The surface this binder covered on its target, a nucleotidyltransferase domain protein from candidate division TM6 bacterium GW2011_GWF2_38_10, centered on a helix and a neighboring strand, with a mix of hydrophobic and charged side chains.

Target sequence: MISQETINEAIKRLVKAYNPLQIYLYGDYAWGIPHEESSLDLLIVIEASHERIIKRGYLAFEALLGLHIPKNVVVFTKEEFNTFAQDPQSNTYEIKTKGKVLYARD

The starting 94-residue minibinder: STFGEDNYVTEEDLEELKEKFEELKALVEEAEREEALPDDDIEQFFEALDDLEYRLEKVREAMDAGELGFANYLANKVPYLVSNVKFIFMILLN

Predicted starting complex, target first:
Amino acid sequence: MISQETINEAIKRLVKAYNPLQIYLYGDYAWGIPHEESSLDLLIVIEASHERIIKRGYLAFEALLGLHIPKNVVVFTKEEFNTFAQDPQSNTYEIKTKGKVLYARD
Amino acid sequence: STFGEDNYVTEEDLEELKEKFEELKALVEEAEREEALPDDDIEQFFEALDDLEYRLEKVREAMDAGELGFANYLANKVPYLVSNVKFIFMILLN
């Protein structure tokens, strides 16, 4: 299982790597019951990007190197996040409303 | 399953990675057939699948060349990328 100390270190590294507006925790560690194989599921909101959504999470692998944690990192721009979160049945809406905000920029 | 100096990637490990890749590929192919996502999104997923397939080839090449540390690094990245692509796929379906 992933400790709170490890989660805190992961967030610190991701803030440095992405300079995000917000980071949401979702999935087992946010609203479920984490187990040994549960991943750390994070949604990162950034101001803008010149990369396609599918490529943006690659940086997270490098940033989290050495922590040895199962993880998923999804990175949306603010505009994408707000657009995807409009549908109350969407995964993004669920993350926005039930997720835990682990980081927010002023 | 993290590969390191005490646990180098094996042929069996590489086969397991290929199976995860094929499962993801099948999901994307089904979405294409069912027109479940816009064409541009499907294209992104096929580009990611091509990248993953290339990376699996590089794991094999590194193993064959005896570059076991590099093979481990490449192999460790594959599960993350497969899982990440799958999660984005599920998010975009909704």
């Amino acid at each position: 299982m992933i400790s709170q100390e490890t989660i805190n270190e992961a967030i610190k590294r991701l803030v440095k790597a992405y300079n995000p507006l917000q980071i949401y925790l979702y999935g087992d560690y946010a609203w479920g019951i984490p187990h040994e194989e549960s991943s750390l599921d994070l949604l990162i909101v950034i101001e803008a990007s010149h990369e396609r959504i599918i490529k943006r999470g690659y940086l997270a692998f490098e940033a989290l190197l050495g922590l040895h944690i199962p993880k998923n990192v999804v990175v949306f721009t603010k505009e994408e996040f707000n657009t995807f979160a409009q549908d109350p049945q969407s995964n993004t809406y669920e993350i926005k409303t039930k997720g835990k905000v682990l980081y927010a920029r002023d | 399953s993290t590969f390191g100096e005490d646990n180098y990637v094996t042929e069996e490990d590489l086969e397991e990675l290929k199976e995860k890749f094929e499962e993801l590929k099948a999901l994307v192919e089904e979405a294409e057939r069912e027109e479940a996502l816009p064409d541009d999104d499907i294209e992104q997923f096929f580009e990611a699948l091509d990248d993953l397939e290339y990376r699996l080839e590089k794991v094999r090449e590194a193993m064959d060349a005896g570059e076991l540390g590099f093979a481990n690094y490449l192999a460790n990245k594959v599960p993350y990328l497969v899982s990440n692509v799958k999660f984005i796929f599920m998010i975009l379906l909704n």

Every binding outcome here was inferred from predicted structures, and nothing was measured. At the start, the binder's second helix met the target around Arg52, Ile54 and Tyr58, while its third helix reached across both helix and strand. Each mutant was made from the current lead, the best design up to that point, and compared with it.

Within the binder, the N76I change sharply decreased predicted affinity. Binder Asn76, in the third helix, had only grazed target Phe61, and with isoleucine there was no reliable bound structure. So faint a contact did not explain so large a drop.

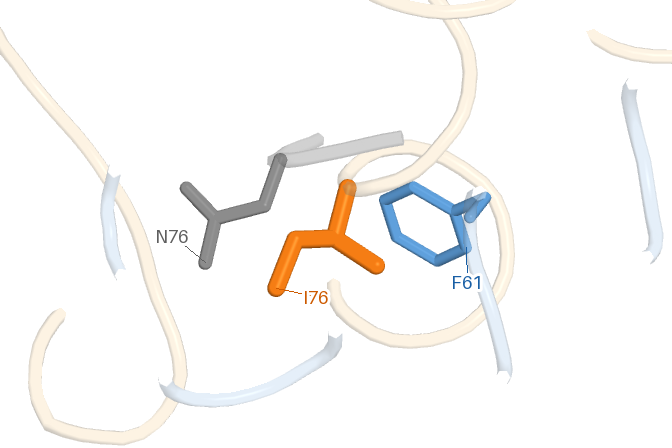
N76I beside target Phe61, with the old side chain in gray, the new one in orange and target residues in blue. The close-ups each come from a single predicted structure, whose polar contacts are dashed; the text goes by what most predictions agree on, which may be fewer bonds.

The predicted binding verdict on L92F was an improvement. At the end of the third helix, Leu92 had rested against target Phe84, whereas Phe92 lay against target Ile53, taking that contact over from binder Ile88. The larger ring may have filled this hydrophobic corner better. This mutant became the current lead.

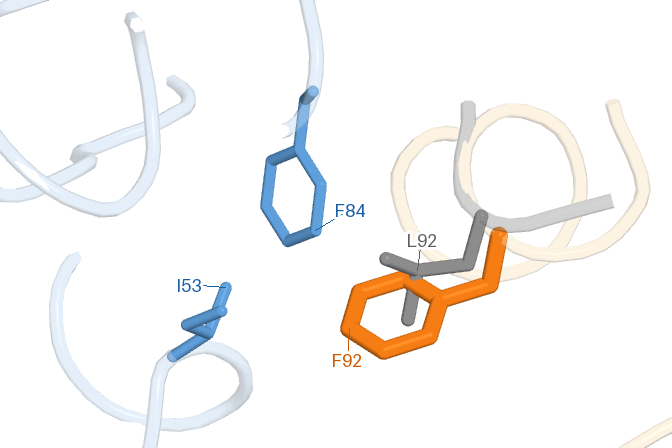
L92F with target Ile53 and Phe84.

As a result of N94L, much of the computed affinity was lost. Asn94, the binder's last residue, had hydrogen bonded to the backbone of target Gln89. The mutant could not be placed with confidence, perhaps because a greasy side chain suited that polar edge poorly.

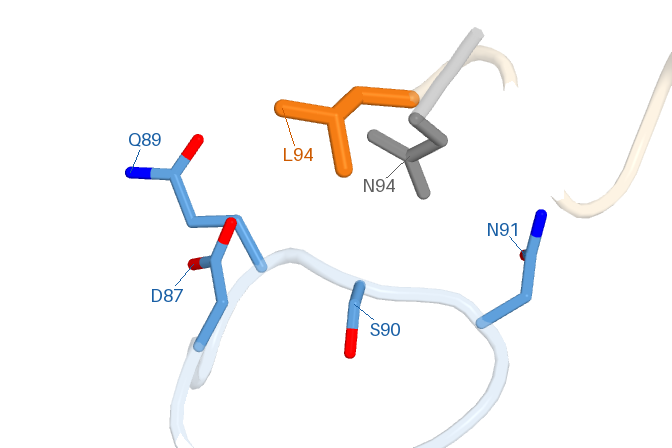
N94L near target Asp87, Gln89, Ser90 and Asn91.

What L81N did to modelled binding was weaken it greatly. Leu81, in the binder's third helix, had leaned on target Tyr58, and no convincing complex emerged without it. Asparagine probably put a polar amide where the aromatic ring favored a nonpolar partner.

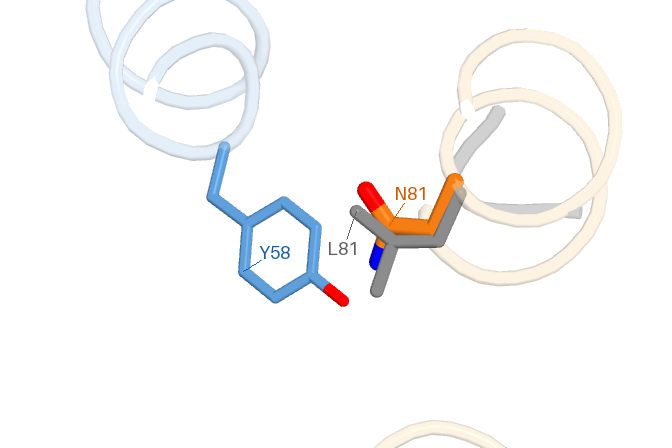
L81N laid onto the earlier design's pose, with target Tyr58.

The Y80F mutant was predicted to lose affinity. Tyr80, in the third helix, had hydrogen bonded to the backbone of target Gly57. Phenylalanine kept the packing and added target Ala60 and Val73, but lacked the hydroxyl for that bond. Binder Gln44 also lost its bond to the backbone of target Ile54. The extra packing apparently did not cover these losses.

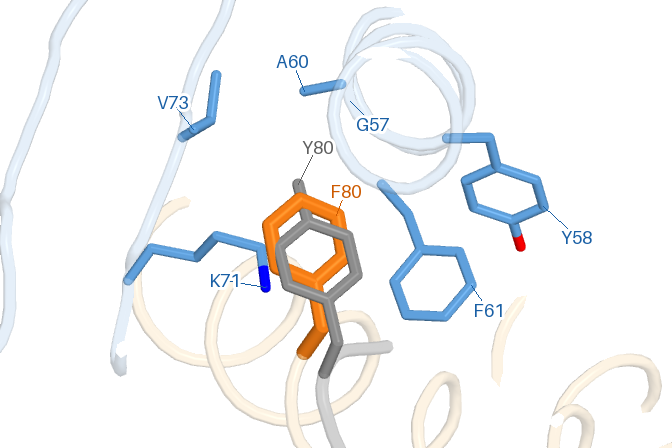
Y80F among target Gly57, Tyr58, Ala60, Phe61, Lys71 and Val73.

For N76Q, the computed verdict was strongly unfavorable. Glutamine kept the amide of binder Asn76 and added only a methylene, yet the binding mode became uncertain. As with isoleucine, the original light touch on target Phe61 offered no clear reason.

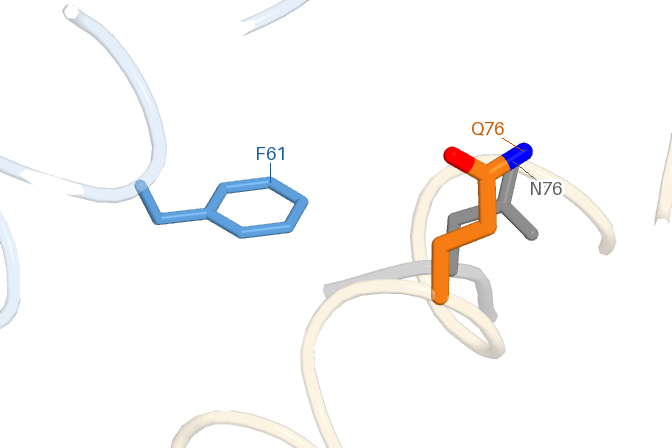
N76Q beside target Phe61.

The E47K change decreased predicted affinity by a wide margin. Glu47, in the binder's second helix, had formed a salt bridge with target Arg52. Lysine would have set two positive charges side by side, a likely reason why no dependable pose was found.

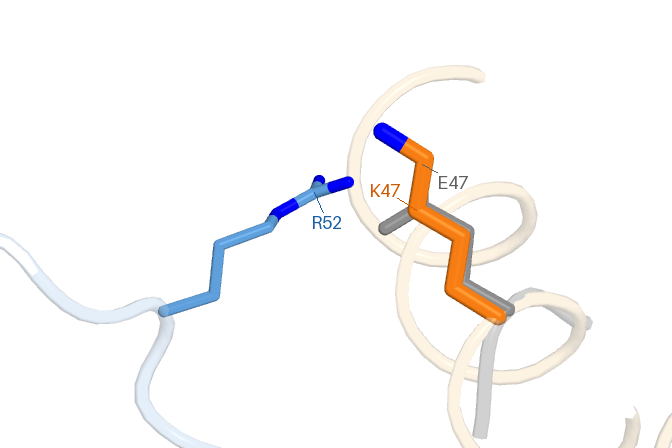
E47K laid onto the earlier design's pose, with target Arg52.

The verdict for N84M was improved binding in the prediction. Asn84, in the third helix, had hydrogen bonded to the backbone of target Val73, while Met84 instead nestled against target Gly57 and Tyr58. Binder Tyr80 picked up a bond to that same Val73 backbone, and binder Asn76 settled against target Phe61, although binder Ile91 left target Val74. The gain plausibly came from adding nonpolar contact while the strand still had a hydrogen bond partner. N84M joined L92F in the current lead.

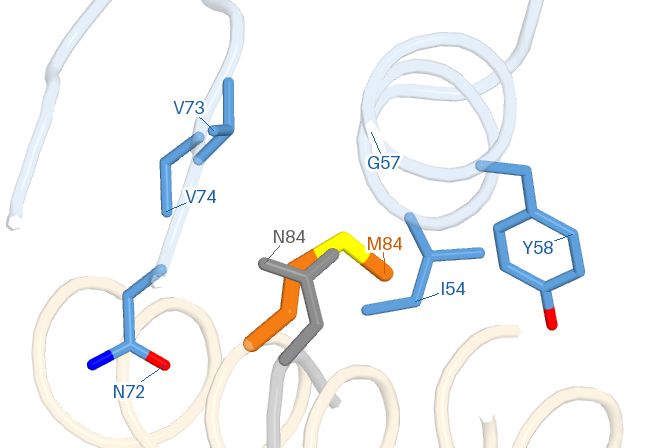
N84M with target Ile54, Gly57, Tyr58, Asn72, Val73 and Val74.

With K58E, a great deal of predicted affinity was lost. Neither lysine nor glutamate at this second-helix position made lasting contact with the target, but the pose shifted and binder Asp40 lost its backbone hydrogen bond to target Arg52. The charge reversal presumably acted indirectly.

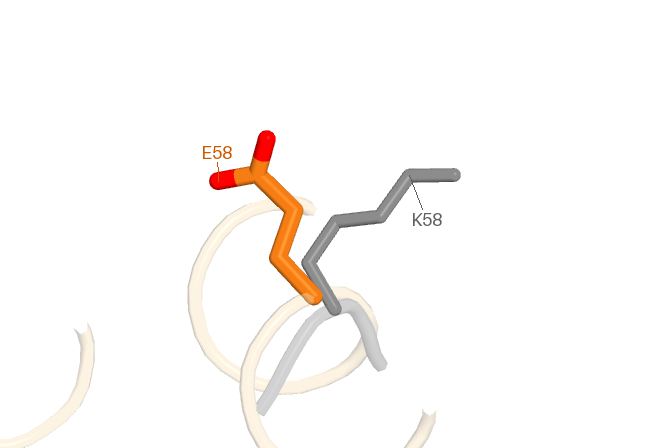
K58E with the old binder laid onto the new pose and no target residue close enough to draw.

The effect of F87P was to weaken modelled binding severely. Binder Phe87 had sat among target Tyr26, Val74, Asn91 and Ile95, and the mutant had no trustworthy placement. Proline removed that ring and probably also distorted the third helix, since it cannot donate a backbone hydrogen bond.

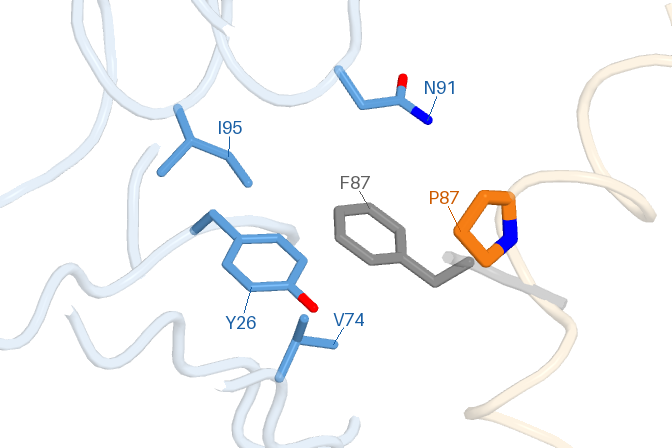
F87P laid onto the earlier design's pose, with target Tyr26, Val74, Asn91 and Ile95.

The M84K mutant was expected to lose much of its affinity. The fit of binder Met84 against target Gly57 and Tyr58 gave way to an unresolved interface. Lysine has similar reach, but burying its charge was probably costlier than burying either methionine or the earlier, neutral asparagine.

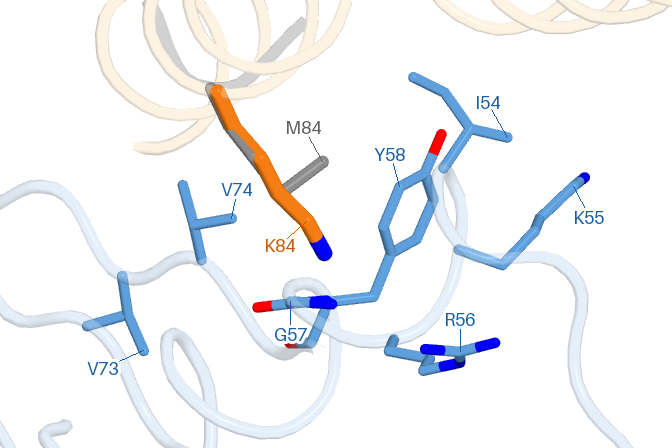
M84K laid onto the earlier design's pose, with target Ile54, Lys55, Arg56, Gly57, Tyr58, Val73 and Val74.

On Y80H, the predicted verdict was very unfavorable. Binder Tyr80 by then bridged the backbones of target Gly57 and Val73 while touching target Phe61, Lys71 and Asn72. Histidine yielded no credible complex. Its smaller, more polar ring likely gave up packing that phenylalanine had preserved, as well as the bridge.

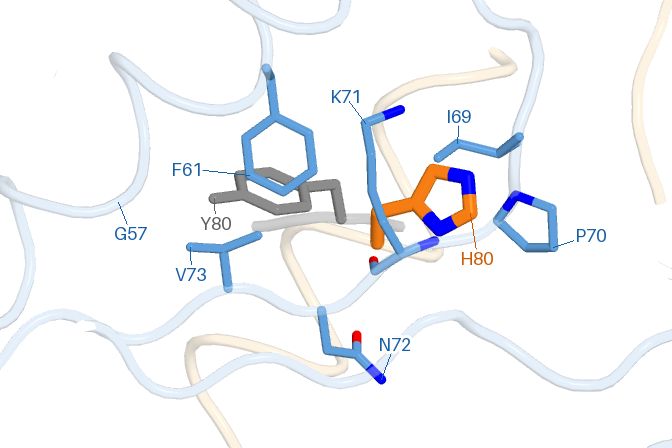
Y80H with target Gly57, Phe61, Ile69, Pro70, Lys71, Asn72 and Val73.

Within the binder, F87W decreased computed affinity. Trp87 still reached target Val74 and Ile95 but no longer Tyr26 or Asn91, and binder Asn76 came away from target Phe61. The bulkier indole seemed to fit this site less well than a phenyl ring.

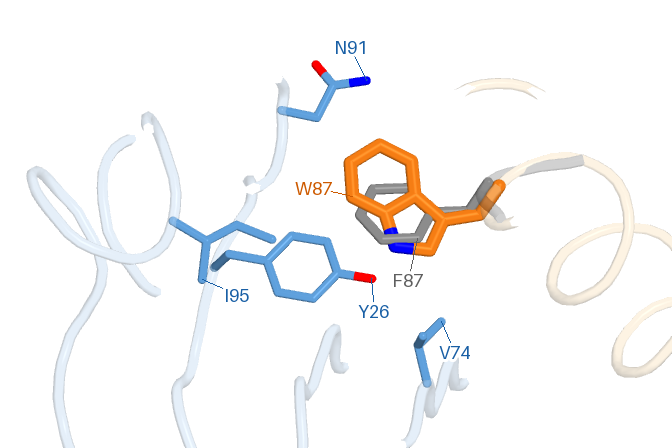
F87W among target Tyr26, Val74, Asn91 and Ile95.

The modelled verdict on D51I was much worse binding. Asp51, in the second helix, had both touched and hydrogen bonded to target Tyr58. An isoleucine side chain cannot accept that bond, which may be why the mutant had no well-defined pose.

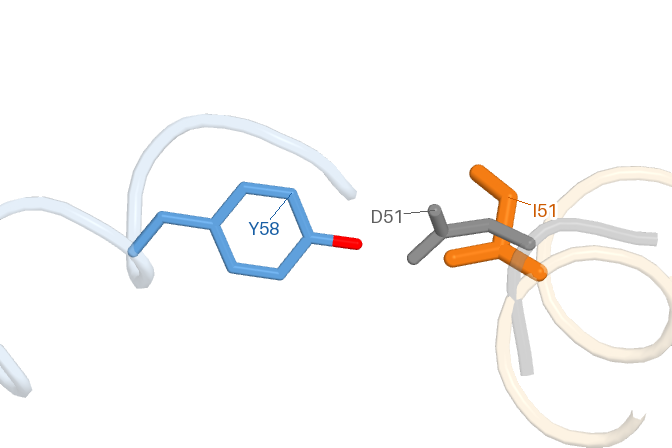
D51I beside target Tyr58.

As a result of D40E, predicted affinity was neither appreciably gained nor lost. Both residues made the same backbone hydrogen bond from the second helix to target Arg52, so side-chain length seemed to matter little. The current lead kept Asp40.

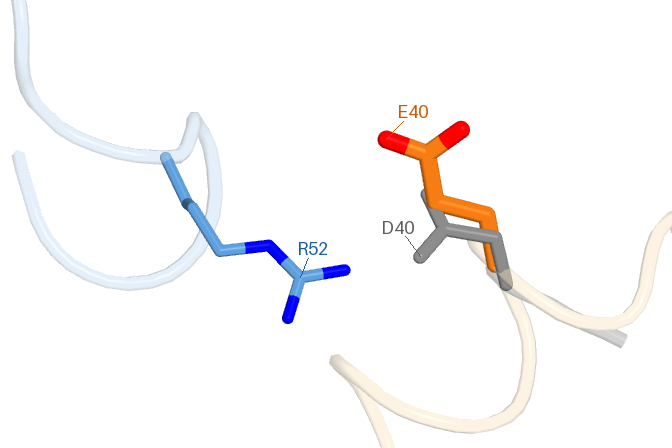
D40E beside target Arg52.

What L52I did to computed binding was strengthen it. Binder position 52, in the second helix, had no persistent target contact with either residue, and binder Gln44 even lost its packing against target Ile54. The contacts did not explain the gain, though an adjustment within the binder was possible. L52I was carried forward.

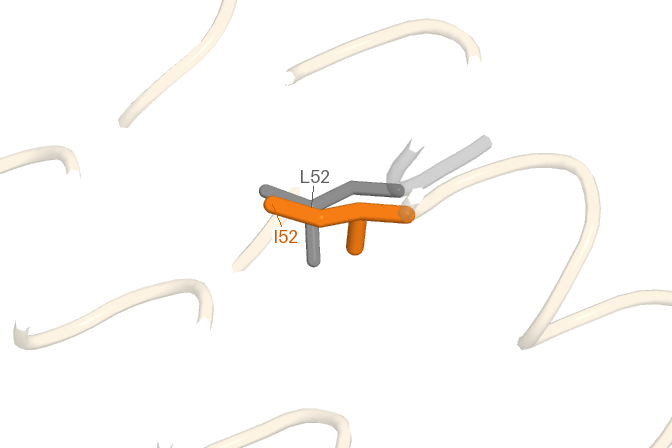
L52I, with no target residue close enough to draw.

The M90F mutant was predicted to keep roughly the affinity of the current lead. Neither Met90 nor Phe90, late in the third helix, consistently engaged the target, so the ring apparently had nothing to add. Methionine stayed.

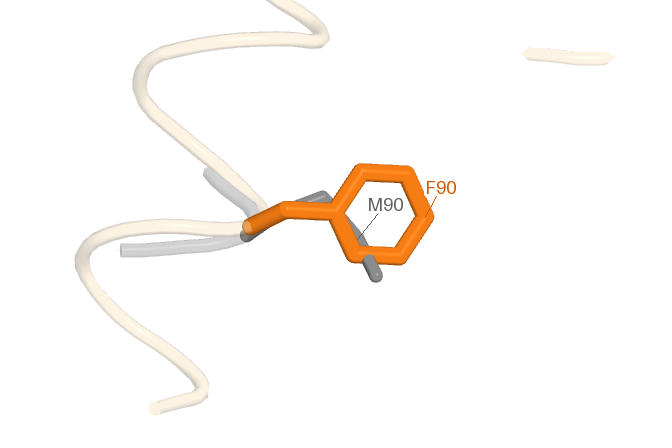
M90F, with no target residue near enough to show.

For Q44F, the computed verdict was heavily unfavorable. Gln44, in the second helix, had only brushed target Arg52, Ile53 and Ile54, and phenylalanine left the binder without a reliable position. A broad, rigid ring may have been hard to accommodate there.

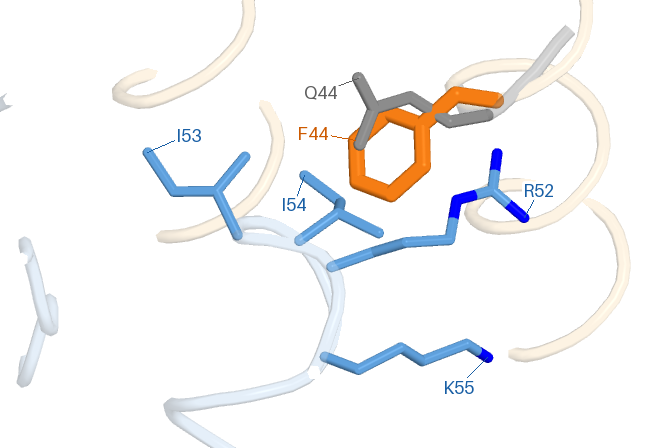
Q44F laid onto the earlier design's pose, with target Arg52, Ile53, Ile54 and Lys55.

The Q44M change increased predicted affinity. Where binder Gln44 had made glancing contact, Met44 packed against target Arg52, Ile53 and Ile54. A slim, flexible, nonpolar chain probably followed this surface better than either an amide or a ring. The change was kept.

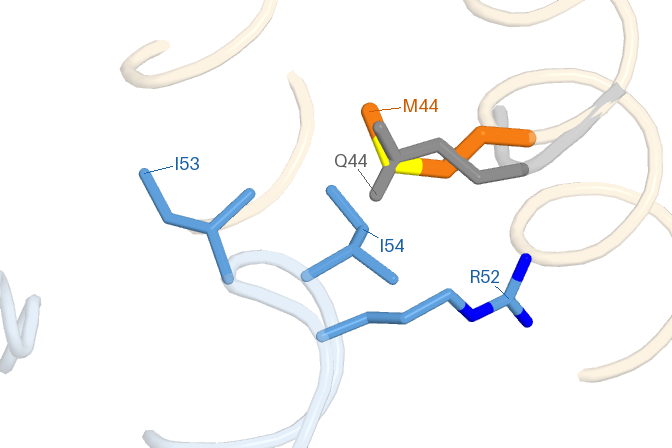
Q44M with target Arg52, Ile53 and Ile54.

The best design overall was Q44M+L52I+N84M+L92F, with far better predicted binding than the start and a confidently modelled interface.

Its sequence: STFGEDNYVTEEDLEELKEKFEELKALVEEAEREEALPDDDIEMFFEALDDIEYRLEKVREAMDAGELGFANYLANKVPYLVSMVKFIFMIFLN

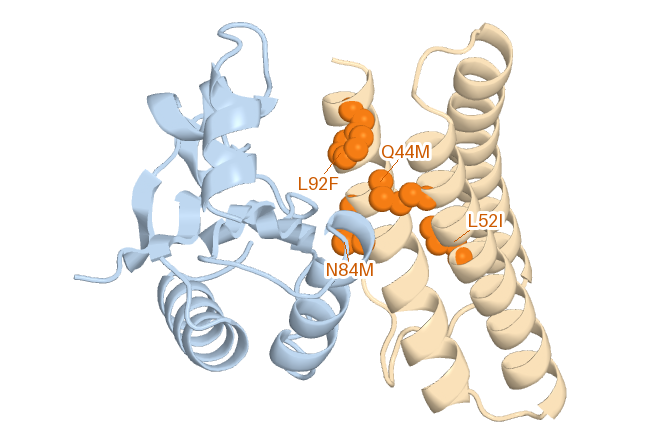
The whole final complex, with the target in pale blue, the binder in pale orange and the side chains that differ from the start as orange spheres.

Against this target, the predictions favored a largely hydrophobic third helix built around binder Tyr80, whose ring packed while its hydroxyl linked the backbones of the target's helix and strand. They favored nonpolar Leu81 and Met84 against target Tyr58, phenylalanine at binder position 87 against target Tyr26 and Val74, and another at 92, which in the final design reached both target Ile53 and Phe84. On the second helix, they favored a flexible methionine at 44, isoleucine at 52 for reasons the contacts left open, Glu47 paired with target Arg52, and Asp51 bonded to target Tyr58.

Binder positions 40 and 90 tolerated the one substitution each received. The changes to avoid in the binder, as modelled, were a polar side chain at 81, a positive charge at 84, charge reversal at 47 or 58, losing the hydroxyl at 80, a ring at 44, tryptophan or proline at 87, hydrophobic replacements at 51 or 94, and swapping Asn76 for isoleucine or glutamine.